User: The target is a PemK family transcriptional regulator from Paenibacillus polymyxa.

Target sequence: MNATLERERVDAKLIKKFDVWMADLGKPEGSVQAGVRPVMVISNNIGNRFSPVVVVVPITAQIQKAKLPTHVLMRKEDCGIDRDSVVQFEQHITILKDKLSVKFFEAPAKYRTVMNDALHMSTADI

Starting binder: DPAVRRAFGLALDPDDPEGFARFAALLEERAAELPPEEEALRRRYVKAAREIRRYLRENGLEPR

Expert: All structures and binding effects here are model predictions, and experiments could show something different.

User: What does F20Q do to the binder?

Expert: The candidate ranks higher than the starting design. In helix 2, F20 packs against target V36, whereas Q20 only grazes V36 and M22. Binder A11 gains packing on target M22 and binder P14 on target G35 and R37, while binder L12 leaves target P38. Removing the ring may let its neighbours settle better. This becomes the parent, the design that further edits build on.

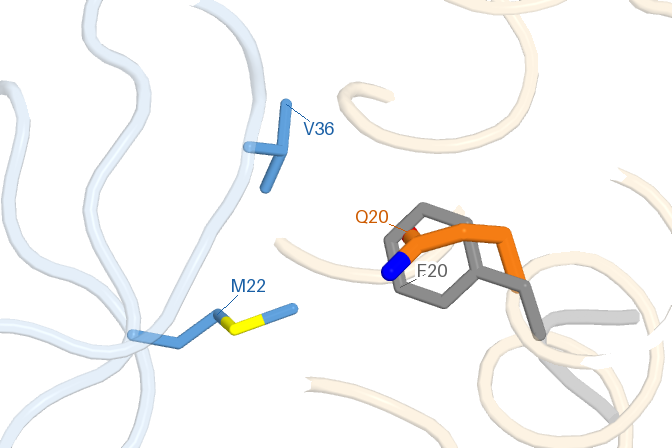
F20Q near target M22 and V36, with the old side chain gray, the new one orange and target residues blue. Throughout, dashed lines are the polar contacts of just the one model drawn; some don't hold up in repeat predictions, and the text doesn't count them.

User: How about A7L, in helix 1?

Expert: Predicted affinity decreases sharply. A7 lightly brushes target D82, while leucine finds no stable partner. Binder L12 shifts its packing, and binder P14 and I52 lose target G35 and M22. The larger side chain may disturb how the binder sits. The parent stays.

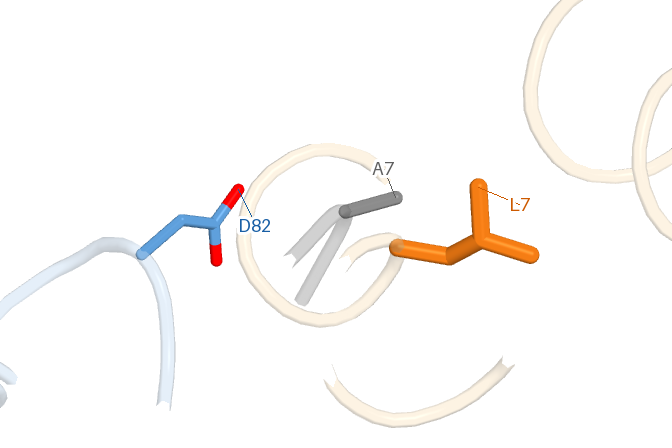
A7L beside target D82.

User: And A40D?

Expert: It ranks about level with the parent and is not kept. Neither alanine nor aspartate at this helix 3 position holds a contact with the target, so the added charge appears to have little to act on.

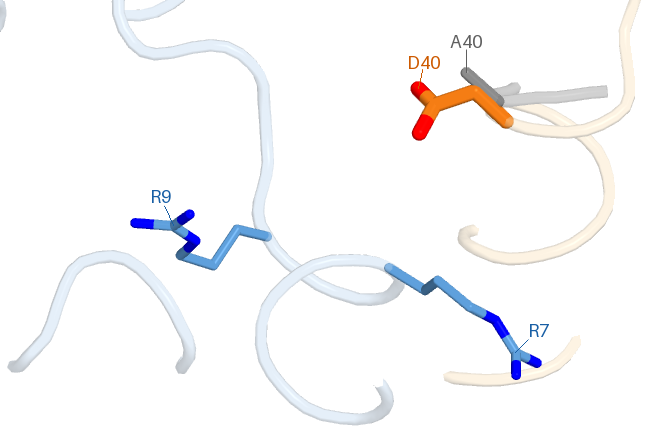
A40D with target R7 and R9.

User: What happens with R50E+Y55R?

Expert: The candidate is much less likely to bind, by the model, and is dropped. Both edits are in helix 3. R50 forms a salt bridge with target E8, which glutamate cannot keep. R55 packs on target G35, as the tyrosine does, and adds a salt bridge to target D24. That new pairing evidently fails to compensate, though the cost could come from the charge reversal, the missing ring or both.

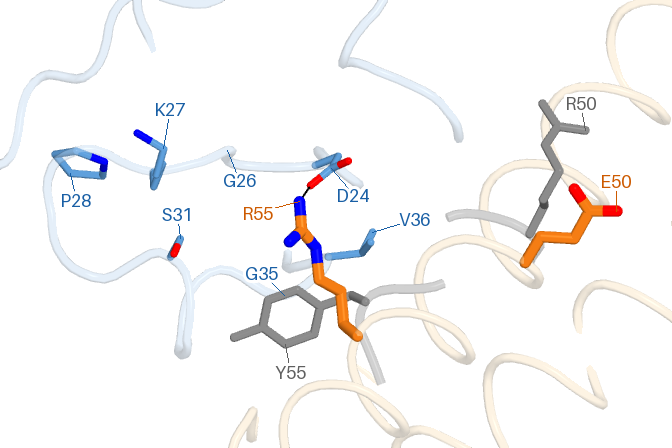
R50E+Y55R with target residues including D24, K27 and G35.

User: What about R5F+A48S?

Expert: This pair is predicted to weaken binding greatly, so the parent stands. In helix 1, R5 lies against target F104 and F105, while F5 keeps only F104. In helix 3, A48 has just a faint contact with target S101 and V102, and S48 forms a hydrogen bond to S101. This candidate alone cannot separate the two effects.

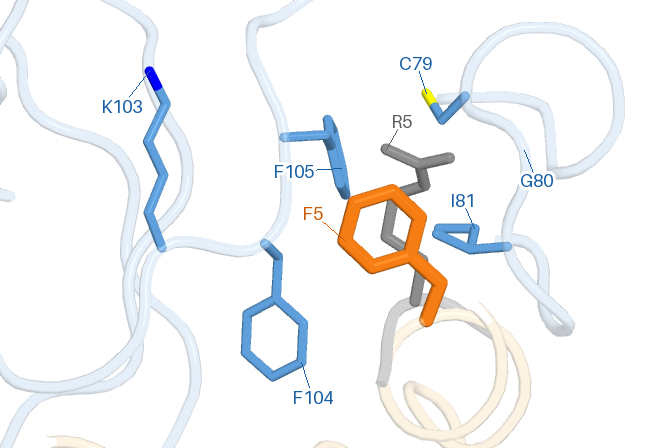
R5F near target G80, I81, F104 and F105.

User: And P17G+A48S?

Expert: Predicted affinity increases, and this becomes the parent. S48 again bonds to target S101, and binder Q20 gains a hydrogen bond to the backbone of target V36. Position 17, in helix 2, has no lasting target contact as proline or glycine, so any effect there is probably indirect. The share of each edit is unclear, but the serine's presence here casts suspicion on R5F in the previous candidate.

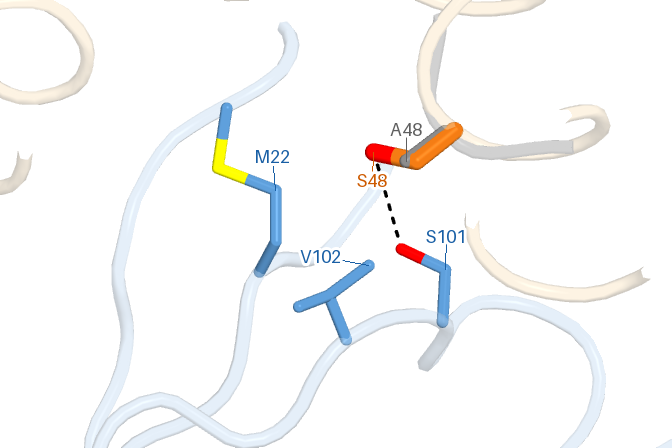
A48S with target M22, S101 and V102.

User: What does Y45K do?

Expert: It ranks far lower and is discarded. Y45, in helix 3, packs on target V102. With lysine, the model cannot place the binder confidently, so there are no reliable new contacts to describe. A flexible, charged side chain is plausibly a poor substitute for a ring covering a hydrophobic valine.

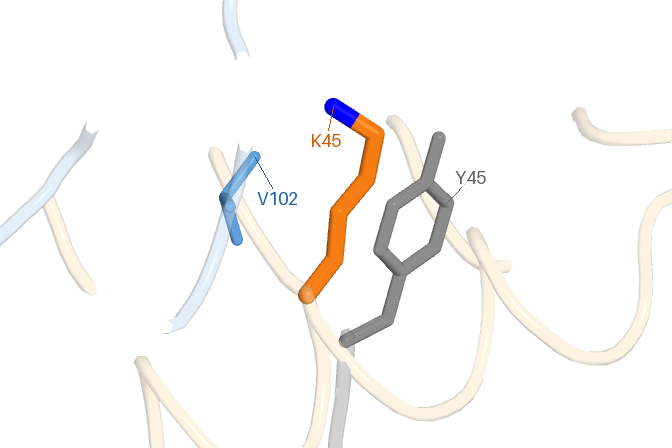
Y45K beside target V102.

User: How does Q20D+A40E fare?

Expert: By the model, binding becomes much less likely, and neither edit is kept. The shorter D20 loses glutamine's hydrogen bond to the backbone of target V36. E40, unlike the unengaged alanine, puts a negative charge near target D11. Either could hurt. The earlier tolerance of A40D does not clear glutamate, which reaches farther.

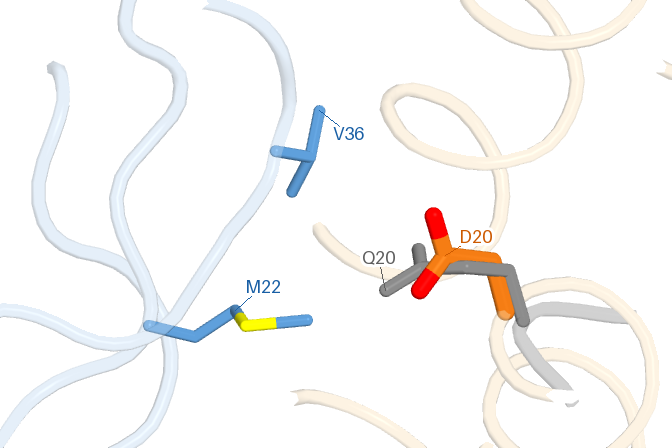
Q20D with target M22 and V36.

User: What about N59G, late in helix 3?

Expert: Predicted affinity is essentially unchanged, so the parent remains. Neither residue engages the target steadily. Binder E58 gains a salt bridge with target K27, but it brings no evident net benefit.

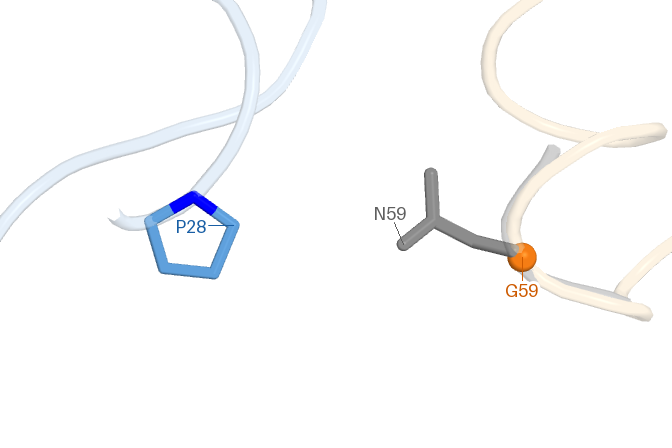
N59G near target P28.

User: What if S48A restores the alanine?

Expert: The candidate ranks lower. The hydrogen bond to target S101 gives way to faint contact with S101 and V102, and binder P14 loses its packing on target G35. This isolates position 48: with G17 present, serine is favored over alanine, probably because its hydroxyl has a polar partner. The parent keeps S48.

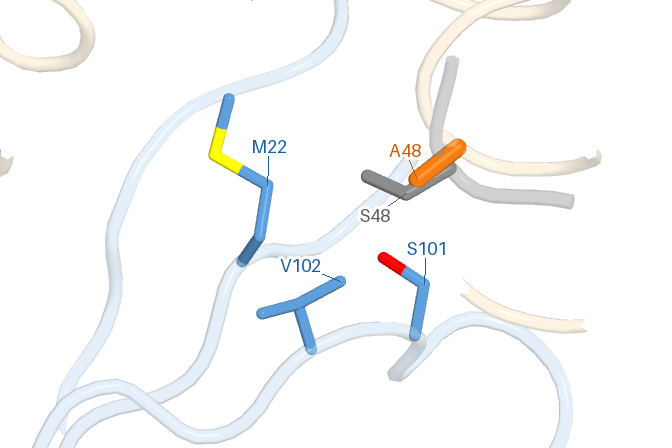
S48A with target M22, S101 and V102.

User: And R5M?

Expert: The ranking hardly moves, and R5 stays. In this parent, arginine bonds to the backbone of target G80 and packs on G80, I81 and F105. Methionine keeps the packing without the bond, suggesting that neither that bond nor the positive charge is essential.

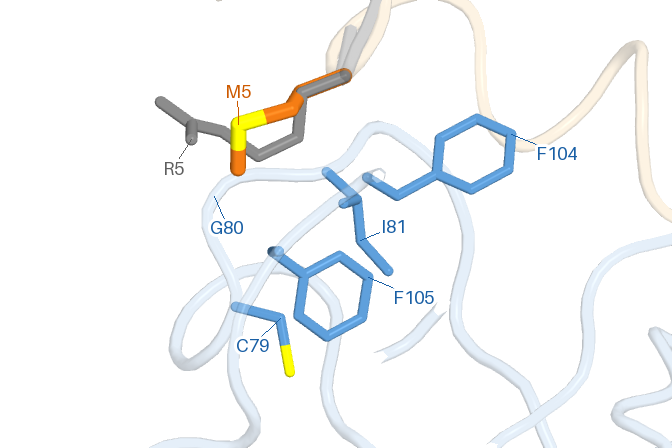
R5M among target G80, I81, F104 and F105.

User: What comes of R43K+S48V?

Expert: Predicted affinity falls steeply, and the pair is dropped. Position 43, in helix 3, has no stable target contact either way. V48 packs on target S101 and V102 but cannot make serine's hydrogen bond. Binder Q20 and K47 also lose their bonds to the backbones of target V36 and D98. The branched valine is the likelier cause, though it is not tested alone.

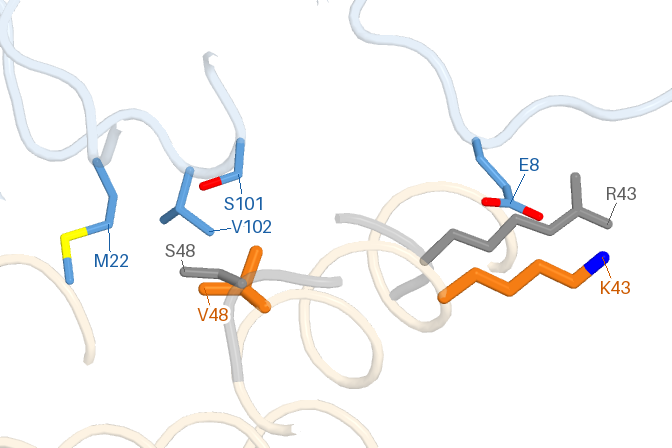
R43K+S48V with target E8, M22, S101 and V102.

User: How about A7G?

Expert: It ranks much like the parent and is not adopted. Glycine grazes target D82 just as alanine does, although binder F8 loses contact with target V20. Taken with A7L, this suggests that position 7 tolerates losing bulk better than gaining it.

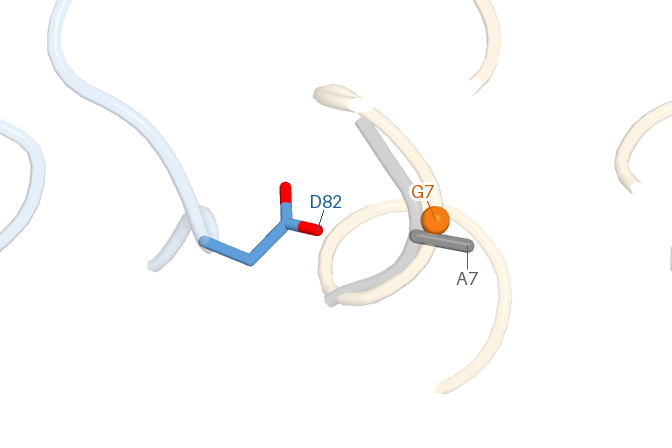
A7G beside target D82.

User: And its neighbour, with R6K?

Expert: No appreciable change in binding is predicted, so the parent stays. R6 skims target D82, and K6 skims G80, I81 and D82. The swap preserves the charge at a position only marginally involved in the interface.

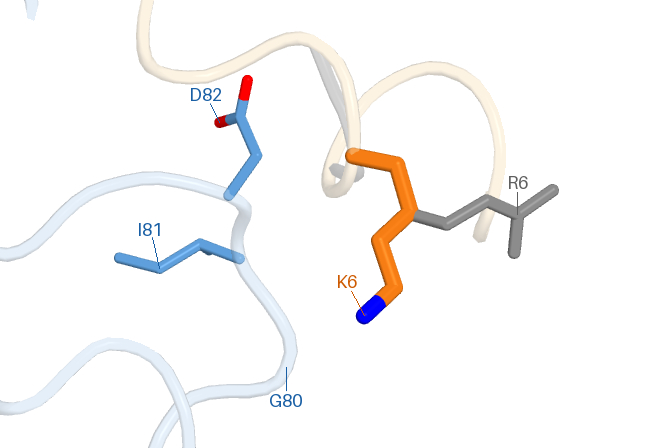
R6K near target G80, I81 and D82.

User: What does R44K+S48P do?

Expert: It is predicted to weaken binding severely and is rejected. R44, in helix 3, packs on target V10 and S101 and bonds to the S101 backbone, whereas lysine only brushes target D11 and V102. P48 packs on S101 and V102 without serine's bond, and proline may distort the helix. Binder Y45 and K47 also lose their holds on target V102 and D98. Both edits remove interactions, so the blame cannot be divided.

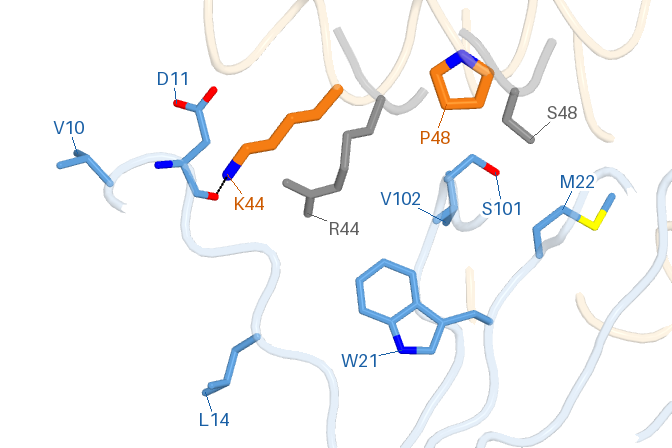
R44K+S48P with target residues including V10, D11, S101 and V102.

User: What about R5S?

Expert: The candidate and parent rank about equally, and R5 is retained. Serine gives up arginine's contacts with target G80, I81 and F105, and bonds to the backbone of target F104 instead. A long side chain seems unnecessary here, perhaps because a short polar one finds its own partner.

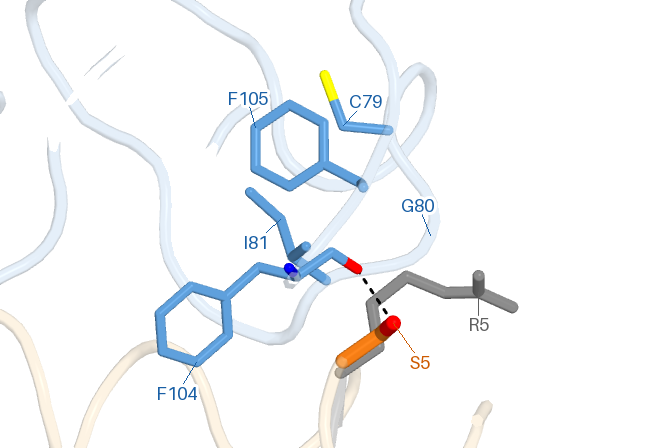
R5S among target G80, I81, F104 and F105.

User: How does A7Q+L12F turn out?

Expert: It ranks far below the parent, which stays. Q7, like alanine, makes only glancing contact with target D82. L12, in helix 1, packs on target I59, A61, R83 and S85. Phenylalanine loses R83 and adds P38 and T60, while binder R5 loses target F105. Enlarging position 7 may be costly, as with A7L, but the ring at 12 could also fit poorly. The contacts do not settle it.

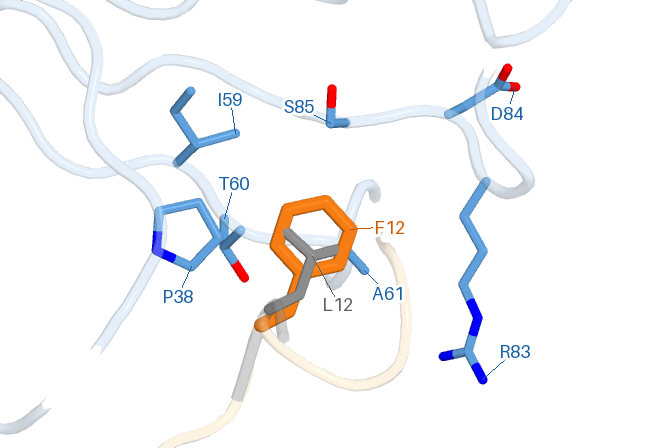
L12F with target P38, I59, T60, A61, R83 and S85.

User: And R5L+R54H?

Expert: Predicted affinity stays about the same, and the edits are not carried forward. L5 packs on target I81, F104 and F105, without arginine's bond to G80. In helix 3, H54 loses the salt bridge that R54 makes with target D24. That bridge appears dispensable, unless leucine offsets its loss.

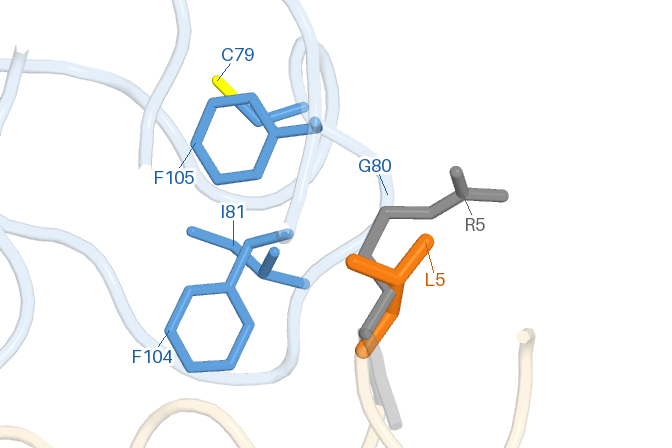
R5L among target G80, I81, F104 and F105.

User: Which design is best overall?

Expert: The parent carrying P17G+F20Q+A48S. It ranks far higher than the starting design, and its interface is predicted with confidence.

Final binder: DPAVRRAFGLALDPDDGEGQARFAALLEERAAELPPEEEALRRRYVKSAREIRRYLRENGLEPR

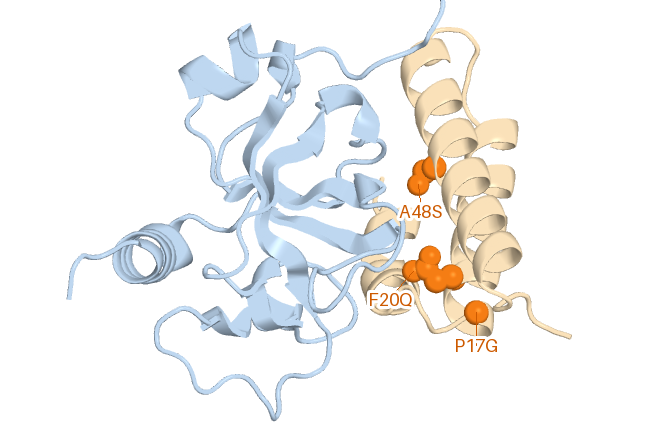
The final complex, with the target pale blue, the binder pale orange and side chains that differ from the start as orange spheres.

User: What does this target want from a binder?

Expert: The predictions favor hydrophobic packing supported by well-placed hydrogen bonds. Binder F8 lies against target V20, P38, I81, F104 and F105, and the binder backbone at F8 and G9 bonds to target D82. Binder A11, L12, F23 and I52 extend the packing over target M22, V36 and I59. Of these binder positions only 12 is varied, and never alone, so their importance is inferred from the structure.

The clearest preferences are at binder positions 20, 45 and 48: glutamine able to reach the backbone of target V36, tyrosine against target V102, and a small hydroxyl-bearing serine facing target S101. Position 7 is best kept small. Binder R44, R50 and Y55 are worth retaining, though that evidence comes from paired edits. Position 5 accepts arginine, methionine, serine and apparently leucine, and the single edits at 6, 40 and 59 make little difference.

The predictions argue against leucine at 7 and lysine at 45. Less certainly, they disfavor phenylalanine at 5 or 12, valine or proline at 48, aspartate at 20, and glutamate at 40 or 50. A new salt bridge or extra packing does not by itself raise predicted affinity.